# Tuning an antibody Fv against an Amycolatopsis thioesterase family protein

The target was a thioesterase family protein from an unclassified Amycolatopsis. Its site comprised a set of strands bearing polar, charged and hydrophobic side chains, a short helical stretch, and loops, one of them rich in proline.

Target sequence: MDLTRLTASGLGPVNLETTVRFRRELTEPADLVVSCTFLWEPGRKTWRVTQELNTGEGTLIAEVESVSGLLDLTRRRLVDDPAEQWRVNATHPELLGLPPLGADWPRA

Starting binder: VH: EVQLQQSGTVLARPGTSVKMSCKASGYTFRFSEMHWVKQRPGQGLEWIGSILPFNGQKNYKQKFKGKAKLTAVTSASTAYMEVNSLTNEDSAVYYCTRQLNNVIWYYWGQGTLVTVSA VL: DIQMTQTTSSLSASLGDRVTIGCRASQDISFLLNWYQQKPDGAVRLLIYYADTLRSGVPSRFSGSGSGTHFSLTISNLEQEDIGTYFCHQKNYYSSTFGSGTKLEIK

A model of the two together, with the target as the first chain:
Amino acid sequence: MDLTRLTASGLGPVNLETTVRFRRELTEPADLVVSCTFLWEPGRKTWRVTQELNTGEGTLIAEVESVSGLLDLTRRRLVDDPAEQWRVNATHPELLGLPPLGADWPRA
Amino acid sequence: EVQLQQSGTVLARPGTSVKMSCKASGYTFRFSEMHWVKQRPGQGLEWIGSILPFNGQKNYKQKFKGKAKLTAVTSASTAYMEVNSLTNEDSAVYYCTRQLNNVIWYYWGQGTLVTVSA
Amino acid sequence: DIQMTQTTSSLSASLGDRVTIGCRASQDISFLLNWYQQKPDGAVRLLIYYADTLRSGVPSRFSGSGSGTHFSLTISNLEQEDIGTYFCHQKNYYSSTFGSGTKLEIK
């Protein structure tokens, strides 16, 4: 993920809440498979990310839930539409579960 | 271990509907998109659509809008696809696959064979 | 929609050979290209994602390369278990597209 265009626009992502639930300890180095779902809701200043960390064999190691916002670095406030700012500024909006700039949002 | 177990073979007549299932285990069902893929005999893979069980959000490839209906029952960790108005062109194997992230489909079901014949 | 082209529909090669399967995107997709293997029994698995990253558990004789619009999958030291059909794939928010597939047979 490239943050260069966001920073040039005076915007910075901030993590507001993180919950980590450890389900099993790793006692040896292992490759992990990380799931990632971005949850975008119209009208909210925040988005959620859910992640599950599994071993290659499928054993669940940890679950992570995060709530984040996009800070206007000059005004020191969260922007009203972080999804739109990411669509404008991200090199690959699809990695964030976002449609390309100018495309319609699907309704729930 | 993440597993996707799909329902069994369906023999159906033209003009009817079929509803198939994909039972998930080993992950938090509501937070991962489930995608469906069609493969006709001797042909390649074709994306049908997706559902995010958390909020019911659906996306369909245009040709499948109105043809396929995606639903999910979170309490049963099961996604469903119904294909209506069956024709011979709907004879295919249908796969479910869990999205790992927004561009990668890491886990696949074994497929459901649907045969439509008079 | 983005079209994915695999011009080679089938390949026949010997055990131990090196083969390369090509894939072309109709527009720039950067590194966001995946490769899937379908075994003769119909089972589908991810091999490579982000053009060149192997899925955990995939043998190192598989490798991917490319970016933008031209991509390739290389299999070295072919083994009997490598029989199957190989599909390239791209996904964006609204749609996803597979190449038509390249069937690999071993003489």

Every structure and outcome here was computed, and no binding was measured. Numbering is sequential along each chain, and residues without a VH or VL label belong to the target. Each round changed the incumbent, the best design up to that point.

## Round 1: VH 106

The change was Y to Q at position 106 of VH, in CDR-H3, where the tyrosine had rested against target V33. Carrying it, the binder was predicted to bind worse than the incumbent, which was kept.

Glutamine only grazed V33, and VH R98 lost its hydrogen bond to S35. A flexible polar side chain probably covered the valine less well than a ring.

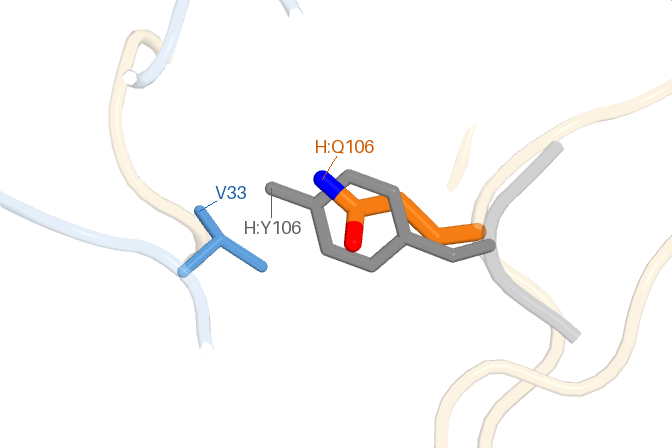
Y to Q at VH position 106 beside target V33, with the old side chain gray, the new one orange and the target blue. The close-ups each come from a single predicted structure, whose polar contacts are dashed; only those that persist from model to model count as bonds in the text.

## Round 2: VH 98

VH R98, in CDR-H3, formed a salt bridge with target E52 and a hydrogen bond with S35. The change was R to H at position 98. Its predicted consequence was far worse binding, and it was dropped.

The variant could not be placed reliably on the target. Histidine, shorter and mostly uncharged, presumably could not replace the salt bridge.

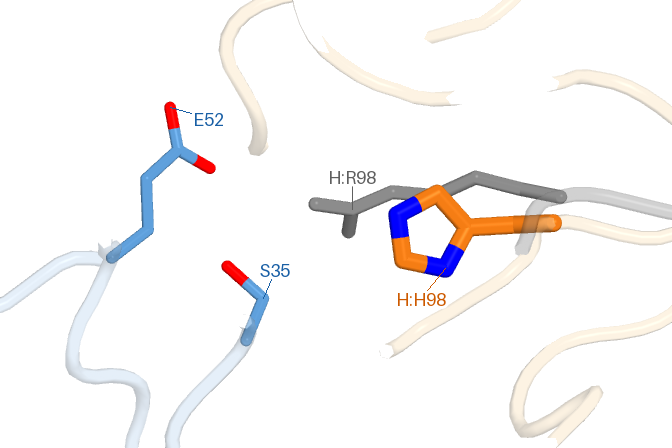
R to H at VH position 98, with target S35 and E52.

## Round 3: VH 101

N to W at position 101 of VH replaced a CDR-H3 residue that just brushed target C36. The variant's computed affinity was lower than that of the incumbent, which stayed.

Tryptophan lay against V34 and C36, while VH N102 lost contact with G97. The bulky ring may have gained its contacts by disturbing the rest of the loop.

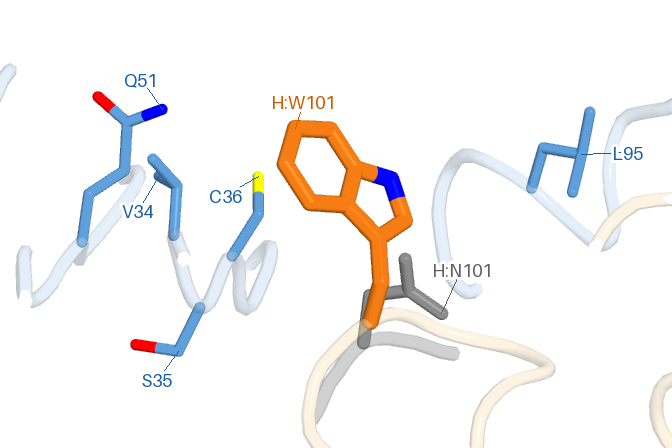
N to W at VH position 101, with target V34, S35, C36, Q51 and L95.

## Round 4: VH 103

V to P at position 103 of VH altered a CDR-H3 contact with target L95. Next to the incumbent, the variant was predicted to bind about equally well, and it was not adopted.

Proline scarcely reached L95, and hydrogen bonds from VH R98 to S35 and VH N102 to L95 disappeared. VH N101 gained bonds to the backbone of V34 and C36, which may have compensated.

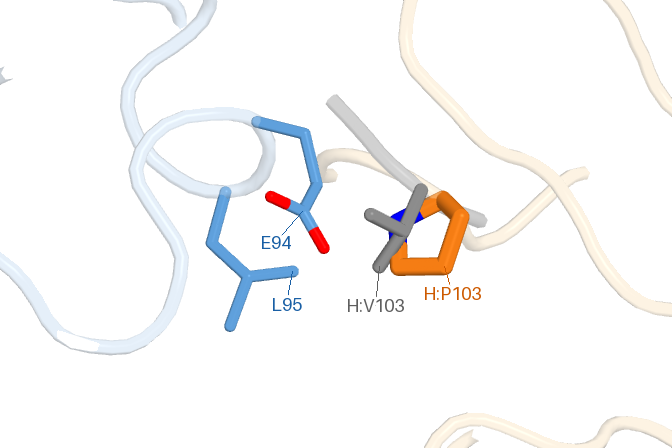
V to P at VH position 103, with target E94 and L95.

## Round 5: VL 96

S to A at position 96 of VL affected a CDR-L3 residue with no lasting target contact. The modelled complex stayed about as strong as before, and serine was retained.

Alanine also stayed clear of the target, suggesting that the hydroxyl mattered little. VL F31 lost contact with H92 at no evident cost.

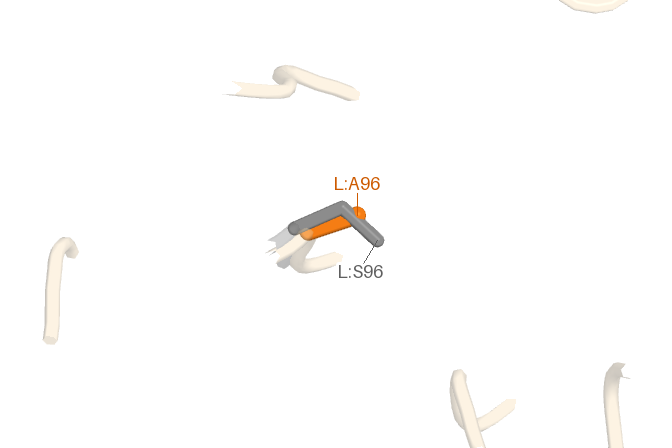
S to A at VL position 96, with no target residue near enough to draw.

## Round 6: VH 102

VH N102, in CDR-H3, touched target L95 and G97 and hydrogen-bonded to the L95 backbone. The change was N to F at position 102. In silico, affinity was on par with the incumbent, which remained.

Phenylalanine leaned on E94 instead. Other contacts with the helical region were lost while CDR-H2 gained some with E41, P106 and R107, plausibly an even trade.

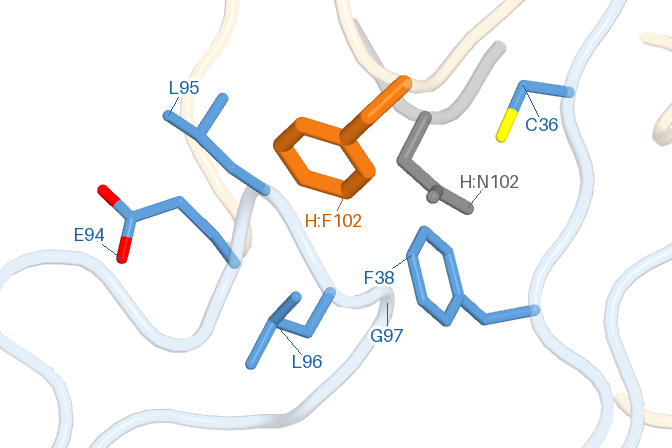
N to F at VH position 102, with target F38, E94, L95 and G97.

## Round 7: VL 32

L to W at position 32 of VL enlarged a CDR-L1 residue lying against target E94 and L95. With tryptophan, the binder was essentially unchanged in predicted binding, so leucine stayed.

The ring held L95 but not E94. Gains elsewhere, at P100 and R107, may have offset losses around the helix.

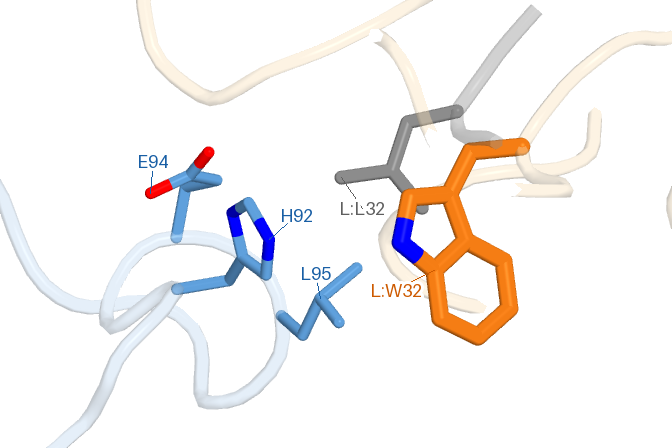
L to W at VL position 32, with target H92, E94 and L95.

## Round 8: VH 54 and VH 101

Two VH changes came together: F to M at position 54, in CDR-H2, and N to M at position 101. The phenylalanine had contacted target L39, and the asparagine had grazed C36. The predicted consequence was worse binding, and both were dropped.

VH M54 met T50 instead, VH M101 made only glancing contacts, and VH L100 lost its backbone hydrogen bond with C36. Looser pairing with that strand may have hurt, but neither change could be blamed alone.

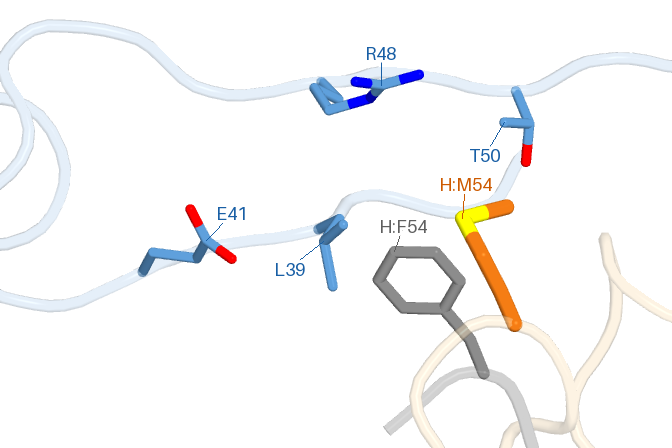
F to M at VH position 54, with target L39, E41, R48 and T50.

## Round 9: VH 28

T to S at position 28 of VH trimmed a CDR-H1 residue whose backbone and side chain hydrogen-bonded to target E52. Computed affinity seemed the same as the incumbent's, and threonine was kept.

Serine preserved those bonds and also reached E63, suggesting that threonine's methyl group was dispensable.

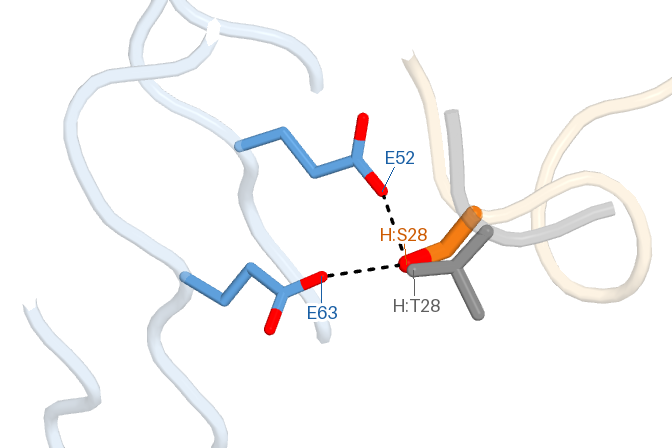
T to S at VH position 28, with target E52 and E63.

## Round 10: VH 32 and VL 94

S to D at position 32 of VH (CDR-H1) accompanied Y to W at position 94 of VL (CDR-L3). The serine had skimmed target T37; the tyrosine had covered P99, P100 and A103 and hydrogen-bonded to the D104 backbone. Next to the incumbent, the variant was predicted to bind better, and both changes were carried forward.

Tryptophan kept the packing without the hydrogen bond. VH D32 sat near E52, normally an unfavorable pairing of negative charges. VH T28 switched from E52 to E63, VH F31 gained E65, and VH L52 gained L39. This rearrangement may have helped, but the credit could not be divided between the changes.

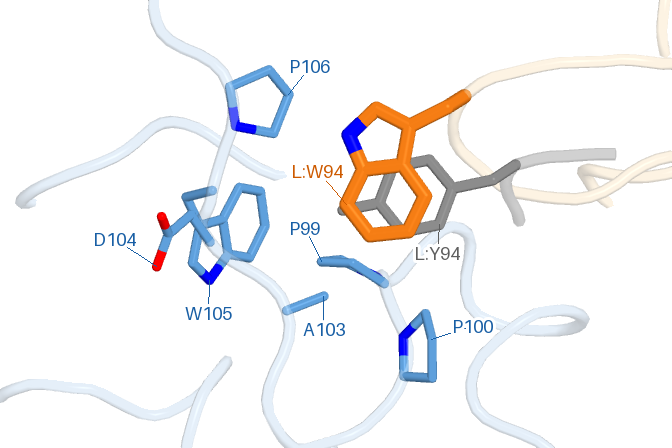
Y to W at VL position 94, with target P99, P100, A103 and D104.

## Round 11: VL 32

L to I at position 32 of VL reshaped the side chain touching target E94 and L95. Owing to this change, the modelled complex strengthened, and the variant became the incumbent.

Isoleucine kept those contacts and added H92. Because it matches leucine in size, its branching closer to the backbone probably fitted this surface better.

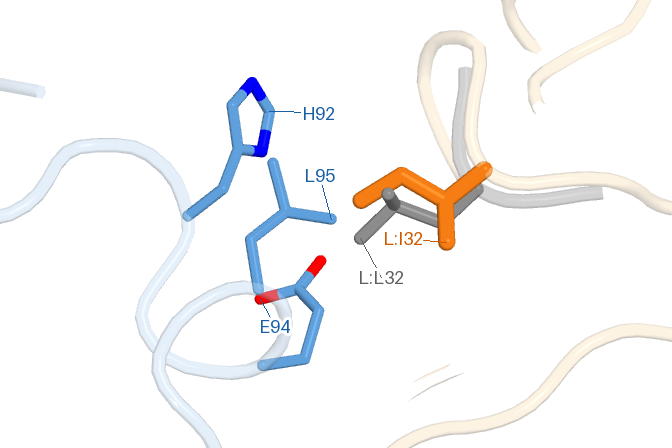
L to I at VL position 32, with target H92, E94 and L95.

## Round 12: VH 57

Q to R at position 57 of VH replaced a CDR-H2 residue hydrogen-bonded to the backbone of target R107. In silico, affinity was level with the incumbent, which stayed.

Arginine bonded to the backbone of W40 and P106 and lay against P106 and A108, while VH F54 lost E41. Contacts near the target's possibly mobile end may have been worth little.

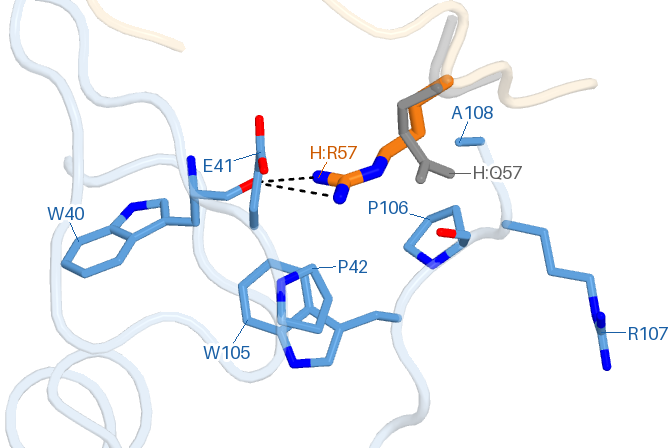
Q to R at VH position 57, with target W40, P106, R107 and A108.

## Round 13: VH 102

By now VH N102 nestled among target T37, F38, L95, L96 and G97, hydrogen-bonding to the F38 backbone. The change was N to E at position 102. Carrying it, the binder was severely impaired in predicted binding, and asparagine was retained.

Glutamate kept the hydrogen bond but packed only against L95 and G97, and the binder shifted on the target. Since even phenylalanine had been tolerated in an earlier design, charge in a largely nonpolar niche was a likelier problem than size.

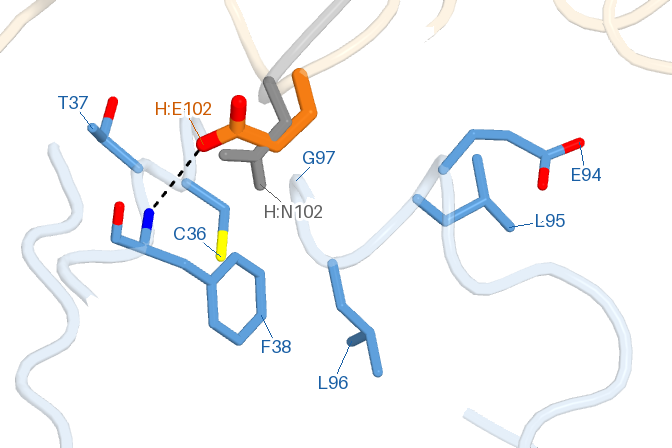
N to E at VH position 102, with target T37, F38, L95, L96 and G97.

## Round 14: VL 91 and VL 94

In VL, K to Y at position 91 was paired with W to Y at position 94. The lysine had no persistent target contact; the tryptophan touched P99, A103, D104 and P106. Predicted binding held, and the incumbent was kept.

VL Y91 also made no lasting contact, while VL Y94 lost P99 but regained the D104 backbone bond. Either ring seemed workable at VL position 94, though the paired change left that uncertain.

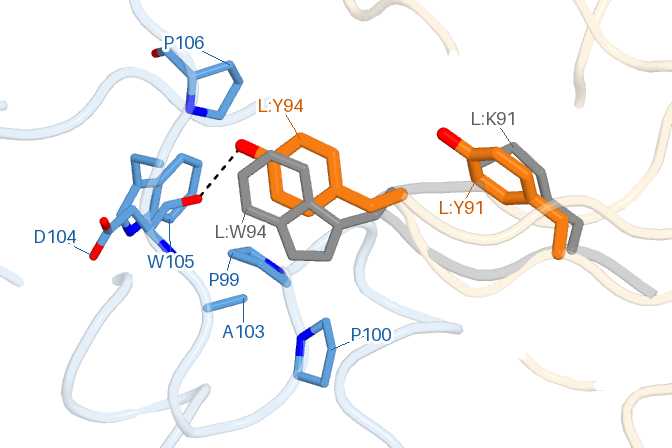
W to Y at VL position 94 and K to Y at VL position 91, with target P99, A103, D104 and P106.

## Round 15: VH 31 and VL 32

F to L at position 31 of VH (CDR-H1) came with I to F at position 32 of VL. VH F31 had spanned target L39, R48, T50 and E65, and VL I32 had touched H92, E94 and L95. Computed affinity was lower than the incumbent's, and neither change was kept.

VH L31 reached only T50 and E65, whereas VL F32 kept the same partners. Reduced coverage of the strands was a plausible cause, but VH N102 also lost L95, so crowding at the helix may have contributed.

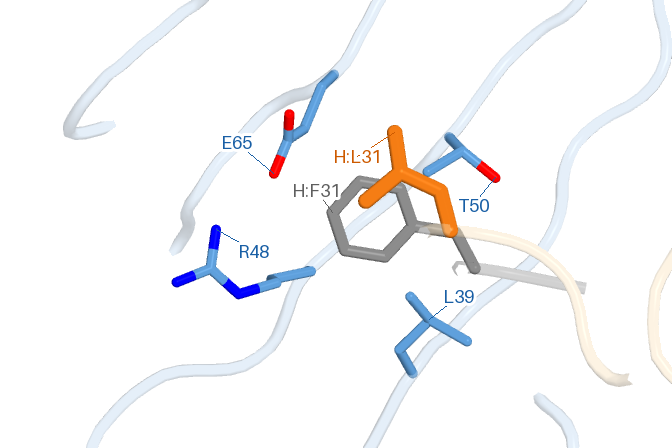
F to L at VH position 31, with target L39, R48, T50 and E65.

## Round 16: VH 52 and VH 100

The VH changes were L to N at position 52 (CDR-H2) and L to F at position 100 (CDR-H3). The former leucine had rested on target L39; the latter only brushed S35, T37 and E52. Next to the incumbent, the variant was predicted to bind worse and was set aside.

VH F100 met V33 and S35, but VH N52 hardly reached L39, and VH F31 lost L39 and R48. Uncovering hydrophobic L39 may have outweighed the new packing, though neither change was tested alone.

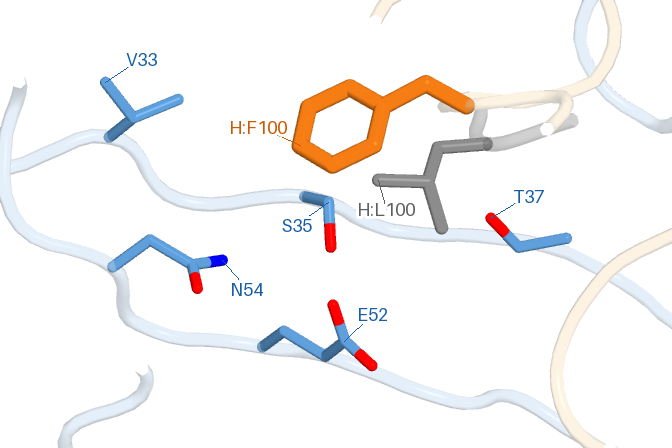
L to F at VH position 100, with target V33, S35, T37 and E52.

## Round 17: VH 98

R to M at position 98 of VH replaced the salt-bridge partner of target E52. Owing to this change, the modelled complex weakened greatly, and arginine stayed.

No dependable binding arrangement emerged. Methionine is long but neutral, so this result, together with that for histidine, pointed to a need for arginine's charged tip.

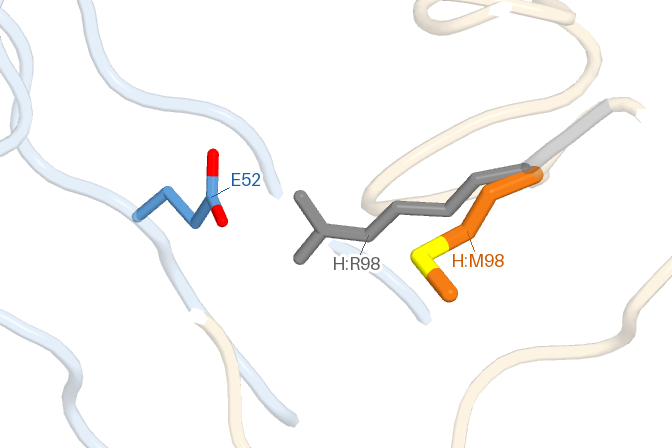
R to M at VH position 98 beside target E52, with the variant laid onto the earlier design's pose.

## Round 18: VH 100

L to R at position 100 of VH replaced the leucine that lightly touched target S35, T37 and E52. In silico, affinity improved over the incumbent, and the change was kept.

Arginine hydrogen-bonded to the side chains of S35, T37 and T50 and to the backbone of S35 and T50. Its reach and hydrogen-bond donors probably suited this hydroxyl-rich surface, with which neither a leucine nor a phenylalanine side chain could form such bonds.

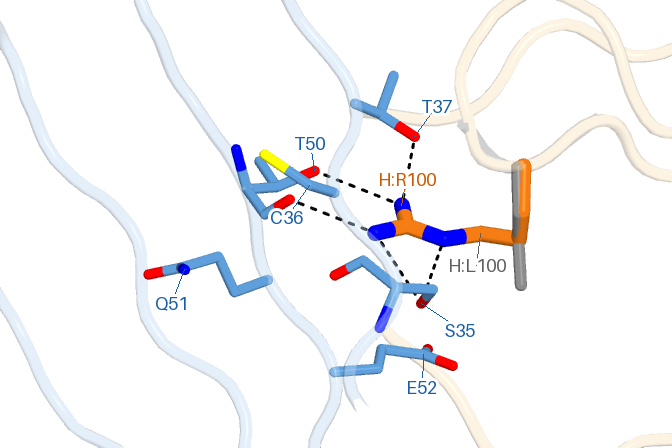
L to R at VH position 100, with target S35, T37, T50 and E52.

## The resulting design

The best design came from round 18 and was predicted to bind far better than the start. In VH it carried S to D at position 32 and L to R at position 100; in VL, L to I at position 32 and Y to W at position 94.

Final binder: VH: EVQLQQSGTVLARPGTSVKMSCKASGYTFRFDEMHWVKQRPGQGLEWIGSILPFNGQKNYKQKFKGKAKLTAVTSASTAYMEVNSLTNEDSAVYYCTRQRNNVIWYYWGQGTLVTVSA VL: DIQMTQTTSSLSASLGDRVTIGCRASQDISFILNWYQQKPDGAVRLLIYYADTLRSGVPSRFSGSGSGTHFSLTISNLEQEDIGTYFCHQKNYWSSTFGSGTKLEIK

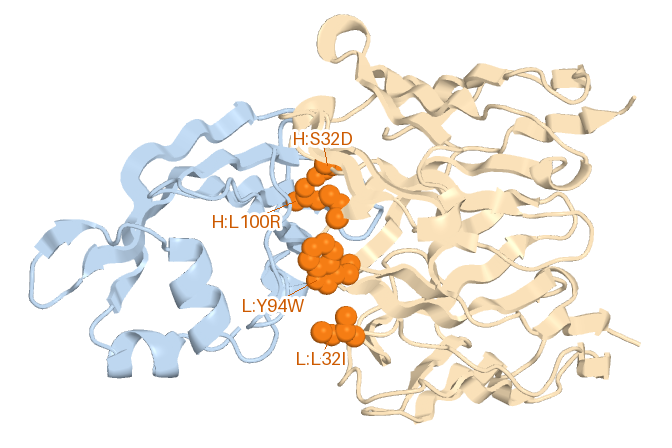
The whole final complex, with the target pale blue, the binder pale orange and side chains differing from the start as orange spheres.

## What this target wanted

Along the strands, the predictions favored arginine at VH 98 to pair with target E52, and arginine at VH 100 to bond with S35, T37 and T50. Less certainly, because the evidence came from paired changes, they favored hydrophobic cover of L39 by VH F31 and VH L52.

Around the helix, they favored isoleucine at VL 32 and an uncharged residue at VH 102. Aromatic rings at VL 93 and 94 covered the proline-rich loop, and either threonine or serine served at VH 28.

Above all, the predictions argued against replacing VH R98 or putting a negative charge at VH 102. They also disfavored tryptophan at VH 101 and exchanging the ring of VH Y106 for glutamine.